User: The target is a bacterial HTH arsR-type domain-containing protein.

Target sequence: MPERIVSRIEPDAMALRALAHPQRLRMLGLLRIDGPATATQLAERMGLNSGATSYHLRQLSRHGFIEEDAARGNARERWWRASHESTITSTAGDDEDAVDAAIAFSQAALHWQVSQMQRAIDRHGQLSPAWRDASTASDFIIPLNAEQAKALTDRLLAVLWEAKQAAPVLGGAYEEGVEPVTYVLHAFPRGSEDQ

Starting minibinder sequence: MSEEEKEELKKKVSKKLKKEFEEVMKEMSDESLKKAVNSLLDEDMSKEYGVKEMLEVILDDLYTLYKYSRRPGVKEDVEKLIKIAERHLKKYE

In silico complex, binder last:
């Protein structure tokens, strides 16, 4: 069967700055991975008070990252859901404000990613043998020029994107044995001291 | 304090804070930052908490903007906003 369409958002600089907040990134992640939730439920999971949690959720909603889940919402409680499965960013442009916003987002996202990787390391021994075999913490240092590096990165992203398009919708109900699997891809040159 | 009194106080402090922020923002050149700051001030806060909690949440957002902004001019602008919000928060400690 053809791949499904994976919903995604391409935030402008303002939205990226709003998303560049550790608590908001974590809330968006939980909504994407675990499905709809109320502010009270997220506050409990995150150790925050429900008022501050509601504030952060409304900020995410204001910038288009989440929306009310009308099927669950009622006069007594507001349910939130992620509007998209993925966030797409670009740093290729020359607009200084857009680049600064993207860097701010990347810094906050790195903090979240490091915490998730640390959690995975801490829990490695609790995984089944099959999941331990499927897990990796590998890194590679490869001498490449910029064109070669771009070509390799594009191929790796294409593989991951194809896998995501073939997989069940994130946050939905899964068949037995299916779990959300995190892949983090960073590619960057070492740089020179004369820069 | 009644719920109506809490809402009136939040509105009053929010209006004051917005005025002071606007004076700083007039000299800021970063449009996406201005828009992000304005969205902080326009947000309807939970009725479950008062002015102190409102200011604490606003400050948390400002500290985060400061932390993740790399350009010195942007950090300086955000620092001015932080000082304003901190001054207001001290009134409620």
């Amino acid at each position: 069967m053809p791949e499904r369409i994976v919903s995604r958002i391409e935030p402008d600089a303002m939205a990226l700055r709003a998303l560049a907040h550790p608590q908001r990134l974590r809330m968006l992640g939980l909504l994407r991975i675990d499905g709809p939730a109320t502010a009270t439920q997220l506050a409990e999971r995150m150790g925050l008070n429900s008022g501050a949690t509601s504030y952060h959720l409304r900020q995410l909603s204001r910038h288009g990252f989440i929306e009310e889940d009308a099927a669950r919402g009622n006069a007594r409680e507001r349910w939130w859901r992620a509007s998209h499965e993925s966030t797409i960013t670009s740093t290729a442009g020359d607009d200084e404000d857009a680049v600064d916003a993207a860097i701010a987002f990347s810094q906050a996202a790195l903090h979240w990613q490091v915490s998730q990787m640390q959690r995975a390391i801490d829990r490695h021994g609790q995984l089944s043998p099959a999941w331990r075999d499927a897990s990796t913490a590998s890194d590679f240092i490869i001498p490449l020029n910029a064109e070669q590096a771009k070509a390799l990165t594009d191929r790796l992203l294409a593989v991951l994107w194809e896998a995501k398009q073939a997989a069940p919708v994130l946050g939905g109900a899964y068949e037995e044995g299916v779990e959300p699997v995190t892949y983090v891809l960073h590619a960057f040159p070492r740089g020179s001291e004369d820069q | 304090m009644s719920e109506e009194e809490k809402e009136e106080l939040k509105k009053k402090v929010s209006k004051k804070l917005k005025k002071e922020f606007e004076e700083v923002m007039k000299e800021m050149s970063d449009e996406s930052l201005k828009k992000a700051v304005n969205s902080l001030l326009d947000e309807d806060m939970s009725k479950e908490y008062g002015v102190k909690e409102m200011l604490e949440v606003i400050l948390d957002d400002l500290y985060t903007l400061y932390k993740y902004s790399r350009r010195p001019g942007v950090k300086e602008d955000v620092e001015k906003l932080i000082k304003i919000a901190e001054r207001h928060l001290k009134k409620y400690e």

Every structure here is predicted, and every binding outcome is inferred from those structures rather than measured.

In the model, does the binder mutation L40I tighten or loosen the complex?

Advisor: It tightens the modelled complex, and L40I is carried forward. In the binder's second helix, Leu40 only grazes the target's Tyr55 and Gln59, as does Ile40, so these contacts do not explain the gain. Elsewhere, binder Ser69 gains a hydrogen bond to target Asp100 and some like-charge pairings disappear, though binder Asp30 loses its salt bridge to target Arg17.

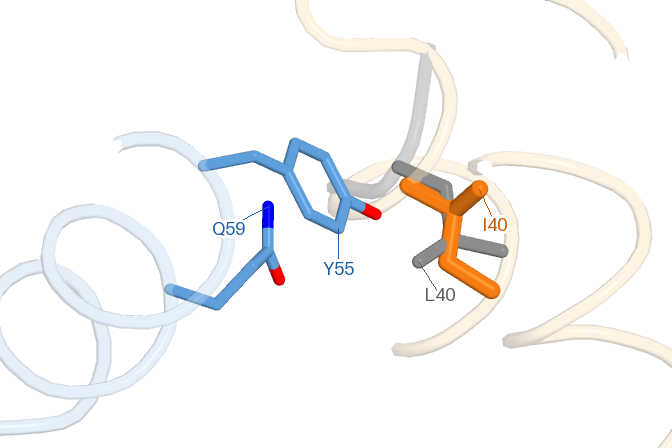
L40I beside target Tyr55 and Gln59, with the old side chain in gray, the new one in orange and target residues in blue. Dashes in these pictures mark polar contacts in a single prediction; only those that persist from model to model count as bonds in the text.

User: Is M45L with V57M affinity-enhancing, affinity-reducing or neutral against the best design so far?

Advisor: Neutral, by prediction, so neither mutation is kept. The binder's Leu45 rests against target Tyr55 as Met45 does. At binder position 57, methionine keeps valine's contact with Tyr55 but gives up the one with target Ala52, at no evident net cost to the pair.

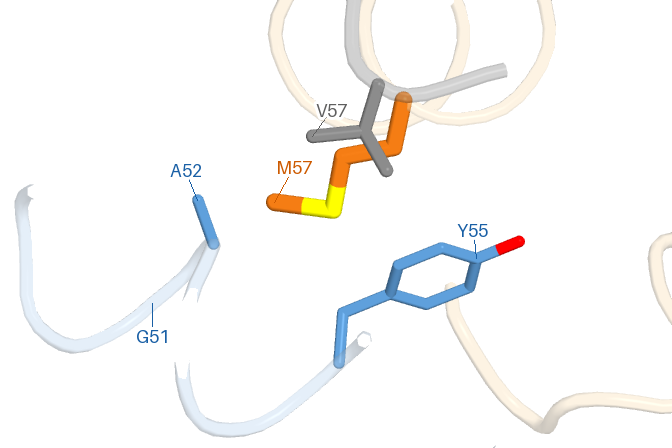
V57M with target Gly51, Ala52 and Tyr55.

User: In which direction does V57L shift affinity?

Advisor: Upward; predicted affinity rises, and V57L joins L40I. In the binder's third helix, Leu57 lies against target Ala52 and Tyr55, just as valine does. Its extra carbon may fill the space beside them more snugly. Binder Tyr49 also gains a hydrogen bond to target Arg58.

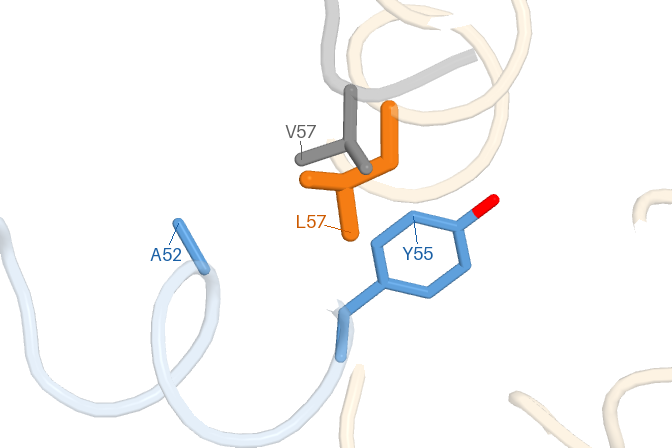
V57L with target Ala52 and Tyr55.

User: Do D30S and Y49M together tighten or loosen the complex?

Advisor: They tighten the modelled complex greatly, and both are kept. The binder's loop residue Asp30 sits against target Asp97, negative beside negative, whereas Ser30 forms a hydrogen bond with it. In another binder loop, Met49 still touches target Gly51 but lacks tyrosine's hydrogen bonds to that residue's backbone and to target Arg58. Binder Glu43 and the Asp44 backbone gain hydrogen bonds to target Gln59 and Arg58, respectively. Relief of charge repulsion is a plausible reason, but this round cannot separate the mutations.

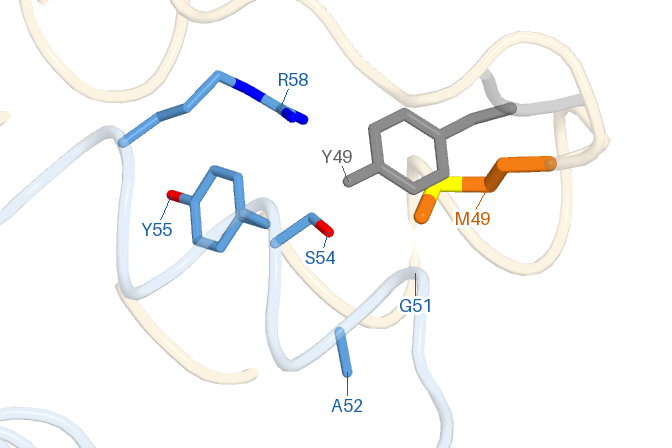
Y49M with target Gly51, Tyr55 and Arg58.

User: How would you classify M45L on its own?

Advisor: Affinity-reducing in the prediction, so Met45 stays. Either side chain in this binder loop contacts target Tyr55, leaving no visible cause. Flexible methionine may fit the ring better, a preference perhaps hidden earlier by V57M or by the different surrounding sequence.

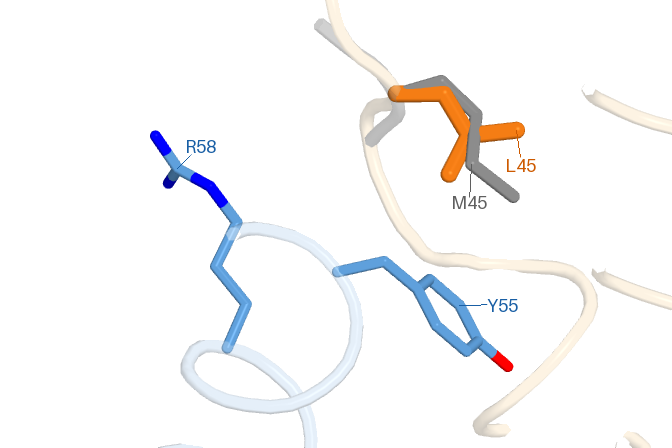
M45L with target Tyr55 and Arg58.

User: Which way do E43I and M49Y together move affinity?

Advisor: Downward; predicted affinity drops, and both are set aside. The binder's loop residue Glu43 forms salt bridges with target Arg58 and Arg62 and a hydrogen bond with Gln59. Isoleucine can make none of these and retains only a contact with target Tyr55. Binder Tyr49, like methionine, touches target Gly51. Losing the charge pairing probably hurts, although E43I is not tested alone.

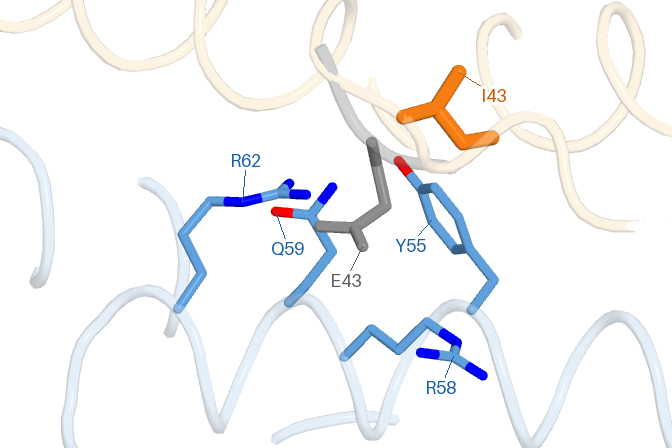
E43I with target Tyr55, Arg58, Gln59 and Arg62.

User: Does L65T tighten or loosen the complex?

Advisor: It loosens the modelled complex, so Leu65 remains. This leucine in the binder's third helix only brushes target Arg17, and threonine makes no consistent target contact. So small a contact explains little; a polar, beta-branched residue may instead support the helix less well.

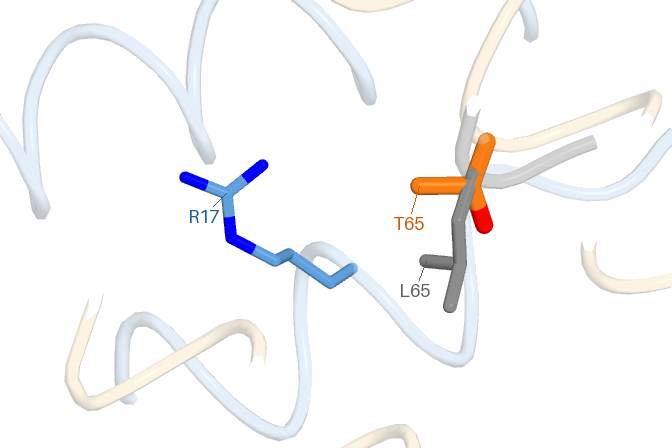
L65T with target Arg17.

User: Is S32E affinity-enhancing, affinity-reducing or neutral?

Advisor: It is predicted to be strongly affinity-reducing and is dropped. In the binder's second helix, Ser32 touches target Ala13 and hydrogen-bonds to target Arg17 and Asp97, engaging the latter through its backbone too. Glu32 lies against Ala13 and Asp97 without those bonds. It also brings a negative charge toward Asp97, which probably adds to the cost.

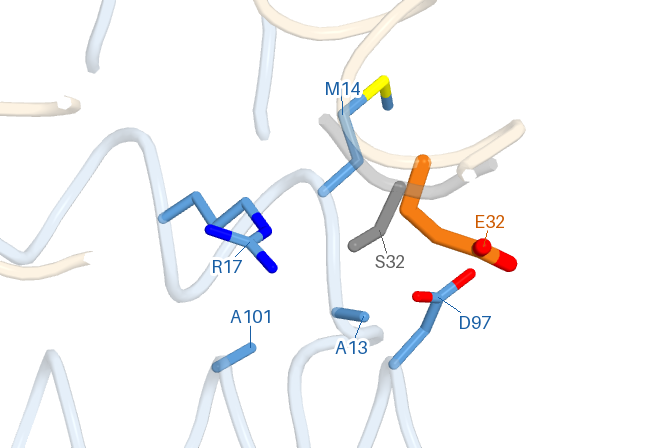
S32E with target Ala13, Arg17 and Asp97.

User: Predict the direction in which M49Y with T64S shifts affinity.

Advisor: Downward; affinity is expected to fall, and neither is kept. Binder Tyr49 adds hydrogen bonds to target Arg58 and the Gly51 backbone, while Ser64, in the third helix, touches target His21 as threonine does. However, the backbones of binder Asp42 and Asp44 lose their bonds to target Arg62 and Arg58. The local gains may be outweighed by those losses, though neither mutation can be singled out.

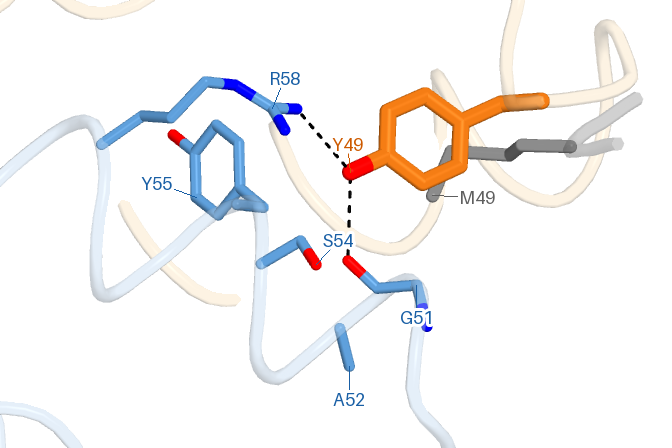
M49Y with target Gly51, Tyr55 and Arg58.

User: Does L57Y make the complex tighter or looser?

Advisor: Much looser in the model, so Leu57 stays. Tyrosine keeps leucine's contacts with target Ala52 and Tyr55, reaches Gly51, and hydrogen-bonds to Asn49 and the Ala52 backbone. Yet binder Met49 loses touch with Gly51, and binder Glu43 loses its salt bridge to target Arg62. The ring seems too bulky for this spot, displacing its neighbours.

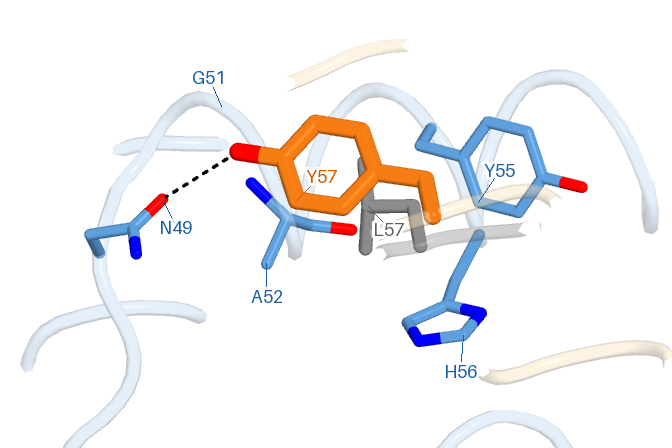
L57Y with target Asn49, Gly51, Ala52 and Tyr55.

User: Classify the variant carrying D60K and R70H.

Advisor: Affinity-reducing, as computed, so both are discarded. In the binder's third helix, Asp60 hydrogen-bonds to target His21, while Lys60 finds no lasting partner. In the binder's following loop, His70 preserves arginine's backbone bond to target Asp100 and adds contacts with Ile103 and Gln107. The lost His21 bond is a plausible cause, but the mutations are only tested together.

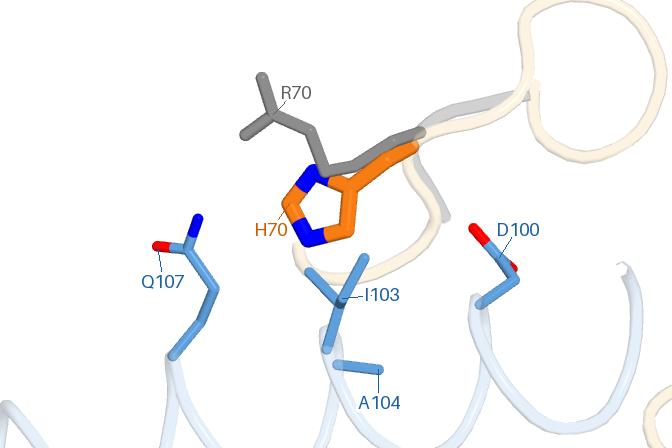
R70H with target Asp100, Ile103 and Gln107.

User: In which direction does S32V shift affinity?

Advisor: Downward in the prediction, and Ser32 is retained. Valine contacts target Ala13 and Asp97 but, like glutamate, loses serine's hydrogen bonds to Arg17 and Asp97. Since an uncharged replacement also fares worse, the small hydroxyl side chain itself appears to matter.

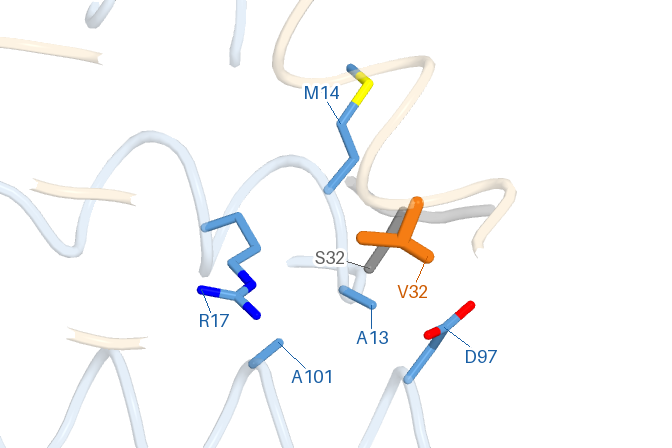
S32V with target Ala13, Arg17 and Asp97.

User: Does S39E tighten or loosen the complex?

Advisor: It loosens the predicted complex and is not kept. The side chain of Ser39, in the binder's second helix, hydrogen-bonds to target Gln59 and His63. Glutamate keeps the His63 bond and a backbone bond to Gln59, touches target Met14 and forms a salt bridge with Arg62. But the side-chain bond to Gln59 goes, as does binder Asp42's backbone bond to Arg62, and the new salt bridge apparently does not compensate.

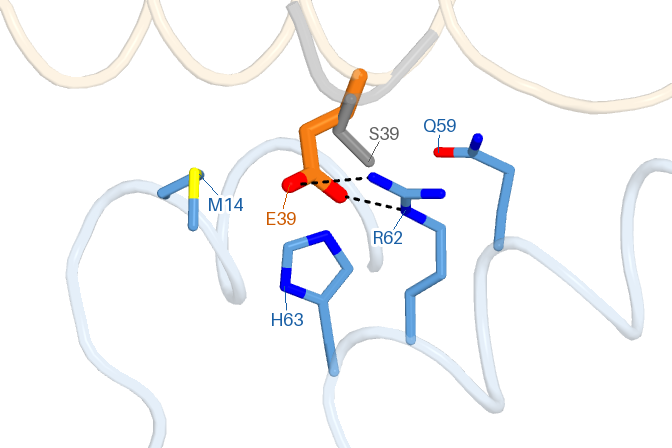
S39E with target Met14, Gln59, Arg62 and His63.

User: How would you classify S39L?

Advisor: Affinity-reducing in the model, so Ser39 stays. Leucine reaches target Met14 and keeps the backbone bond to Gln59, but its side chain cannot hydrogen-bond to Gln59 or His63. Both replacements suggest that serine's small size and side-chain bond to Gln59 are worth more than contact with Met14.

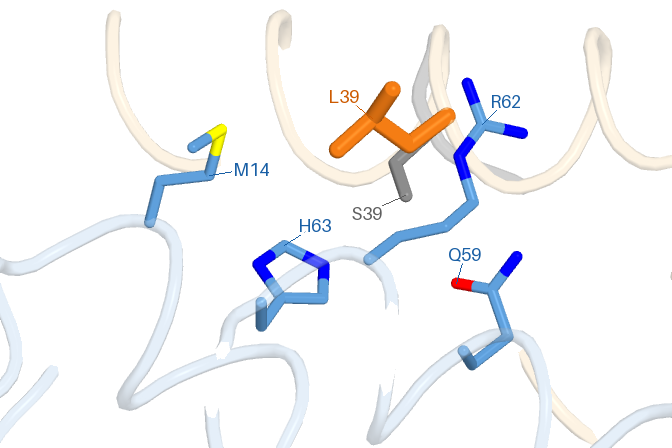
S39L with target Met14, Gln59, Arg62 and His63.

User: Which way do S14F and T64S together shift affinity?

Advisor: Neither way; predicted affinity is about the same, and the best design so far stands. Position 14, in the binder's first helix, has no persistent target contact as serine or phenylalanine. Binder Ser64 keeps threonine's contact with target His21. This hints that T64S is tolerated and that M49Y accounts for the drop when those two are paired, though neither round isolates them.

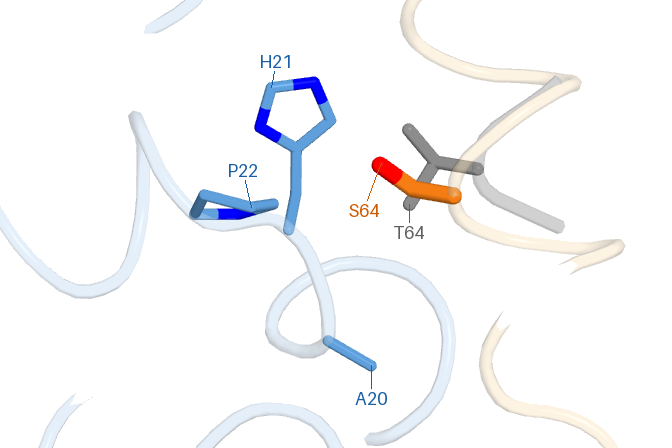
T64S with target Ala20, His21 and Pro22.

User: Does A36L tighten or loosen the complex?

Advisor: Neither; the modelled complex is about as tight, so Ala36 stays. Alanine in the binder's second helix only skims target Met14 and Arg17, while leucine settles against Arg17 and Ala18. Meanwhile, binder Leu33 loses its Arg17 contact, and binder Asp42 and Asp44 lose their backbone bonds to the target, so gains and losses may cancel.

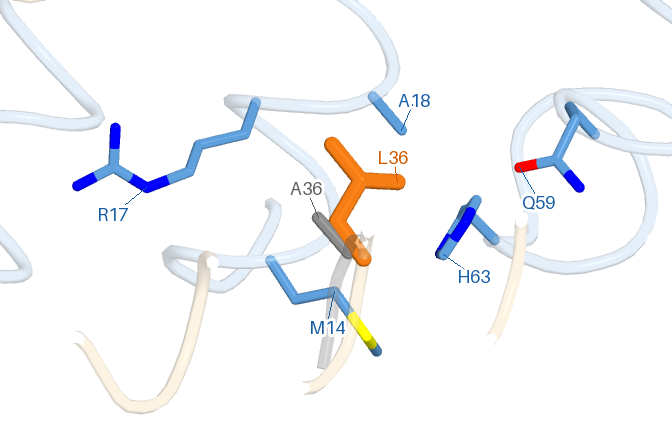
A36L with target Met14, Arg17 and Ala18.

User: Is I40V affinity-enhancing, affinity-reducing or neutral?

Advisor: Affinity-reducing, by prediction, so Ile40 remains. Both side chains make only glancing contact with target Tyr55 and Gln59, which leaves the result unexplained. Isoleucine outranks both leucine and valine, so its combination of size and branching may help seat the binder's second helix.

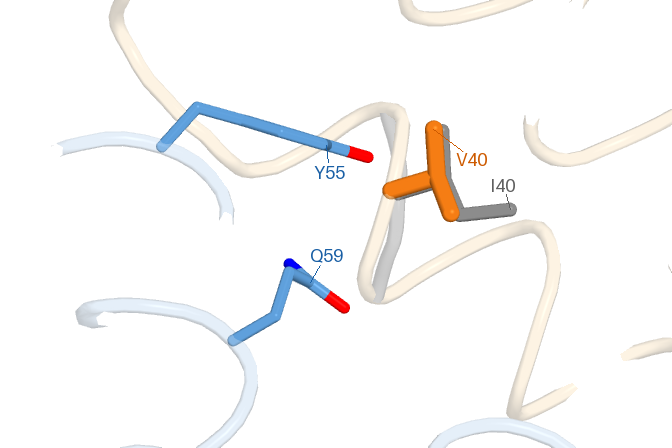
I40V with target Tyr55 and Gln59.

User: Which design is best overall?

Advisor: The one carrying D30S, L40I, Y49M and V57L. It is predicted to bind far better than the start, and its interface is modelled with confidence.

Final sequence: MSEEEKEELKKKVSKKLKKEFEEVMKEMSSESLKKAVNSILDEDMSKEMGVKEMLELILDDLYTLYKYSRRPGVKEDVEKLIKIAERHLKKYE

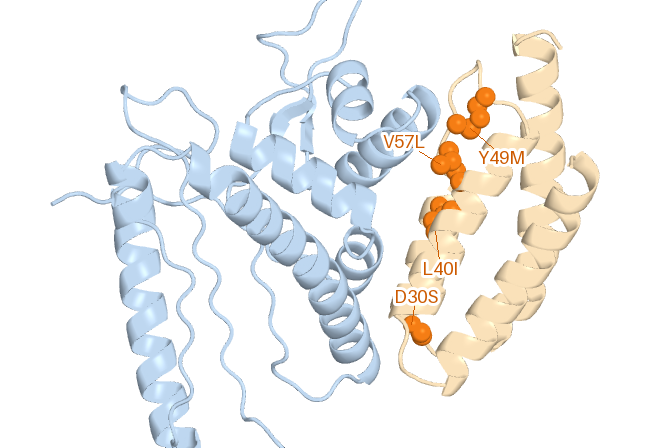
The whole final complex, with the target in pale blue, the binder in pale orange and side chains that differ from the start as orange spheres.

User: What does this target want from a binder?

Advisor: The predictions favor small hydrogen-bonding side chains on the binder: Ser32 facing target Arg17 and Asp97, and Ser39 facing Gln59 and His63. Paired mutations also support binder Ser30 beside target Asp97, acidic Glu43 at target Arg58 and Arg62, and Asp60 at target His21.

Around the target's Gly51, Ala52 and Tyr55, they favor medium-sized hydrophobic binder residues: Met45, Leu57 and, less certainly, Met49. Binder Ile40 and Leu65 are preferred despite little direct contact. Binder Asp61 and Arg71 form salt bridges with target Arg24 and Glu96, and binder Tyr68 covers target Ala104, Gln107 and Ala108, but these positions are untested.

The predictions argue against glutamate or hydrophobic replacements at binder positions 32 and 39, tyrosine at 57 and probably 49, and an acid beside target Asp97. They give little reason to add a contact if it costs existing ones nearby.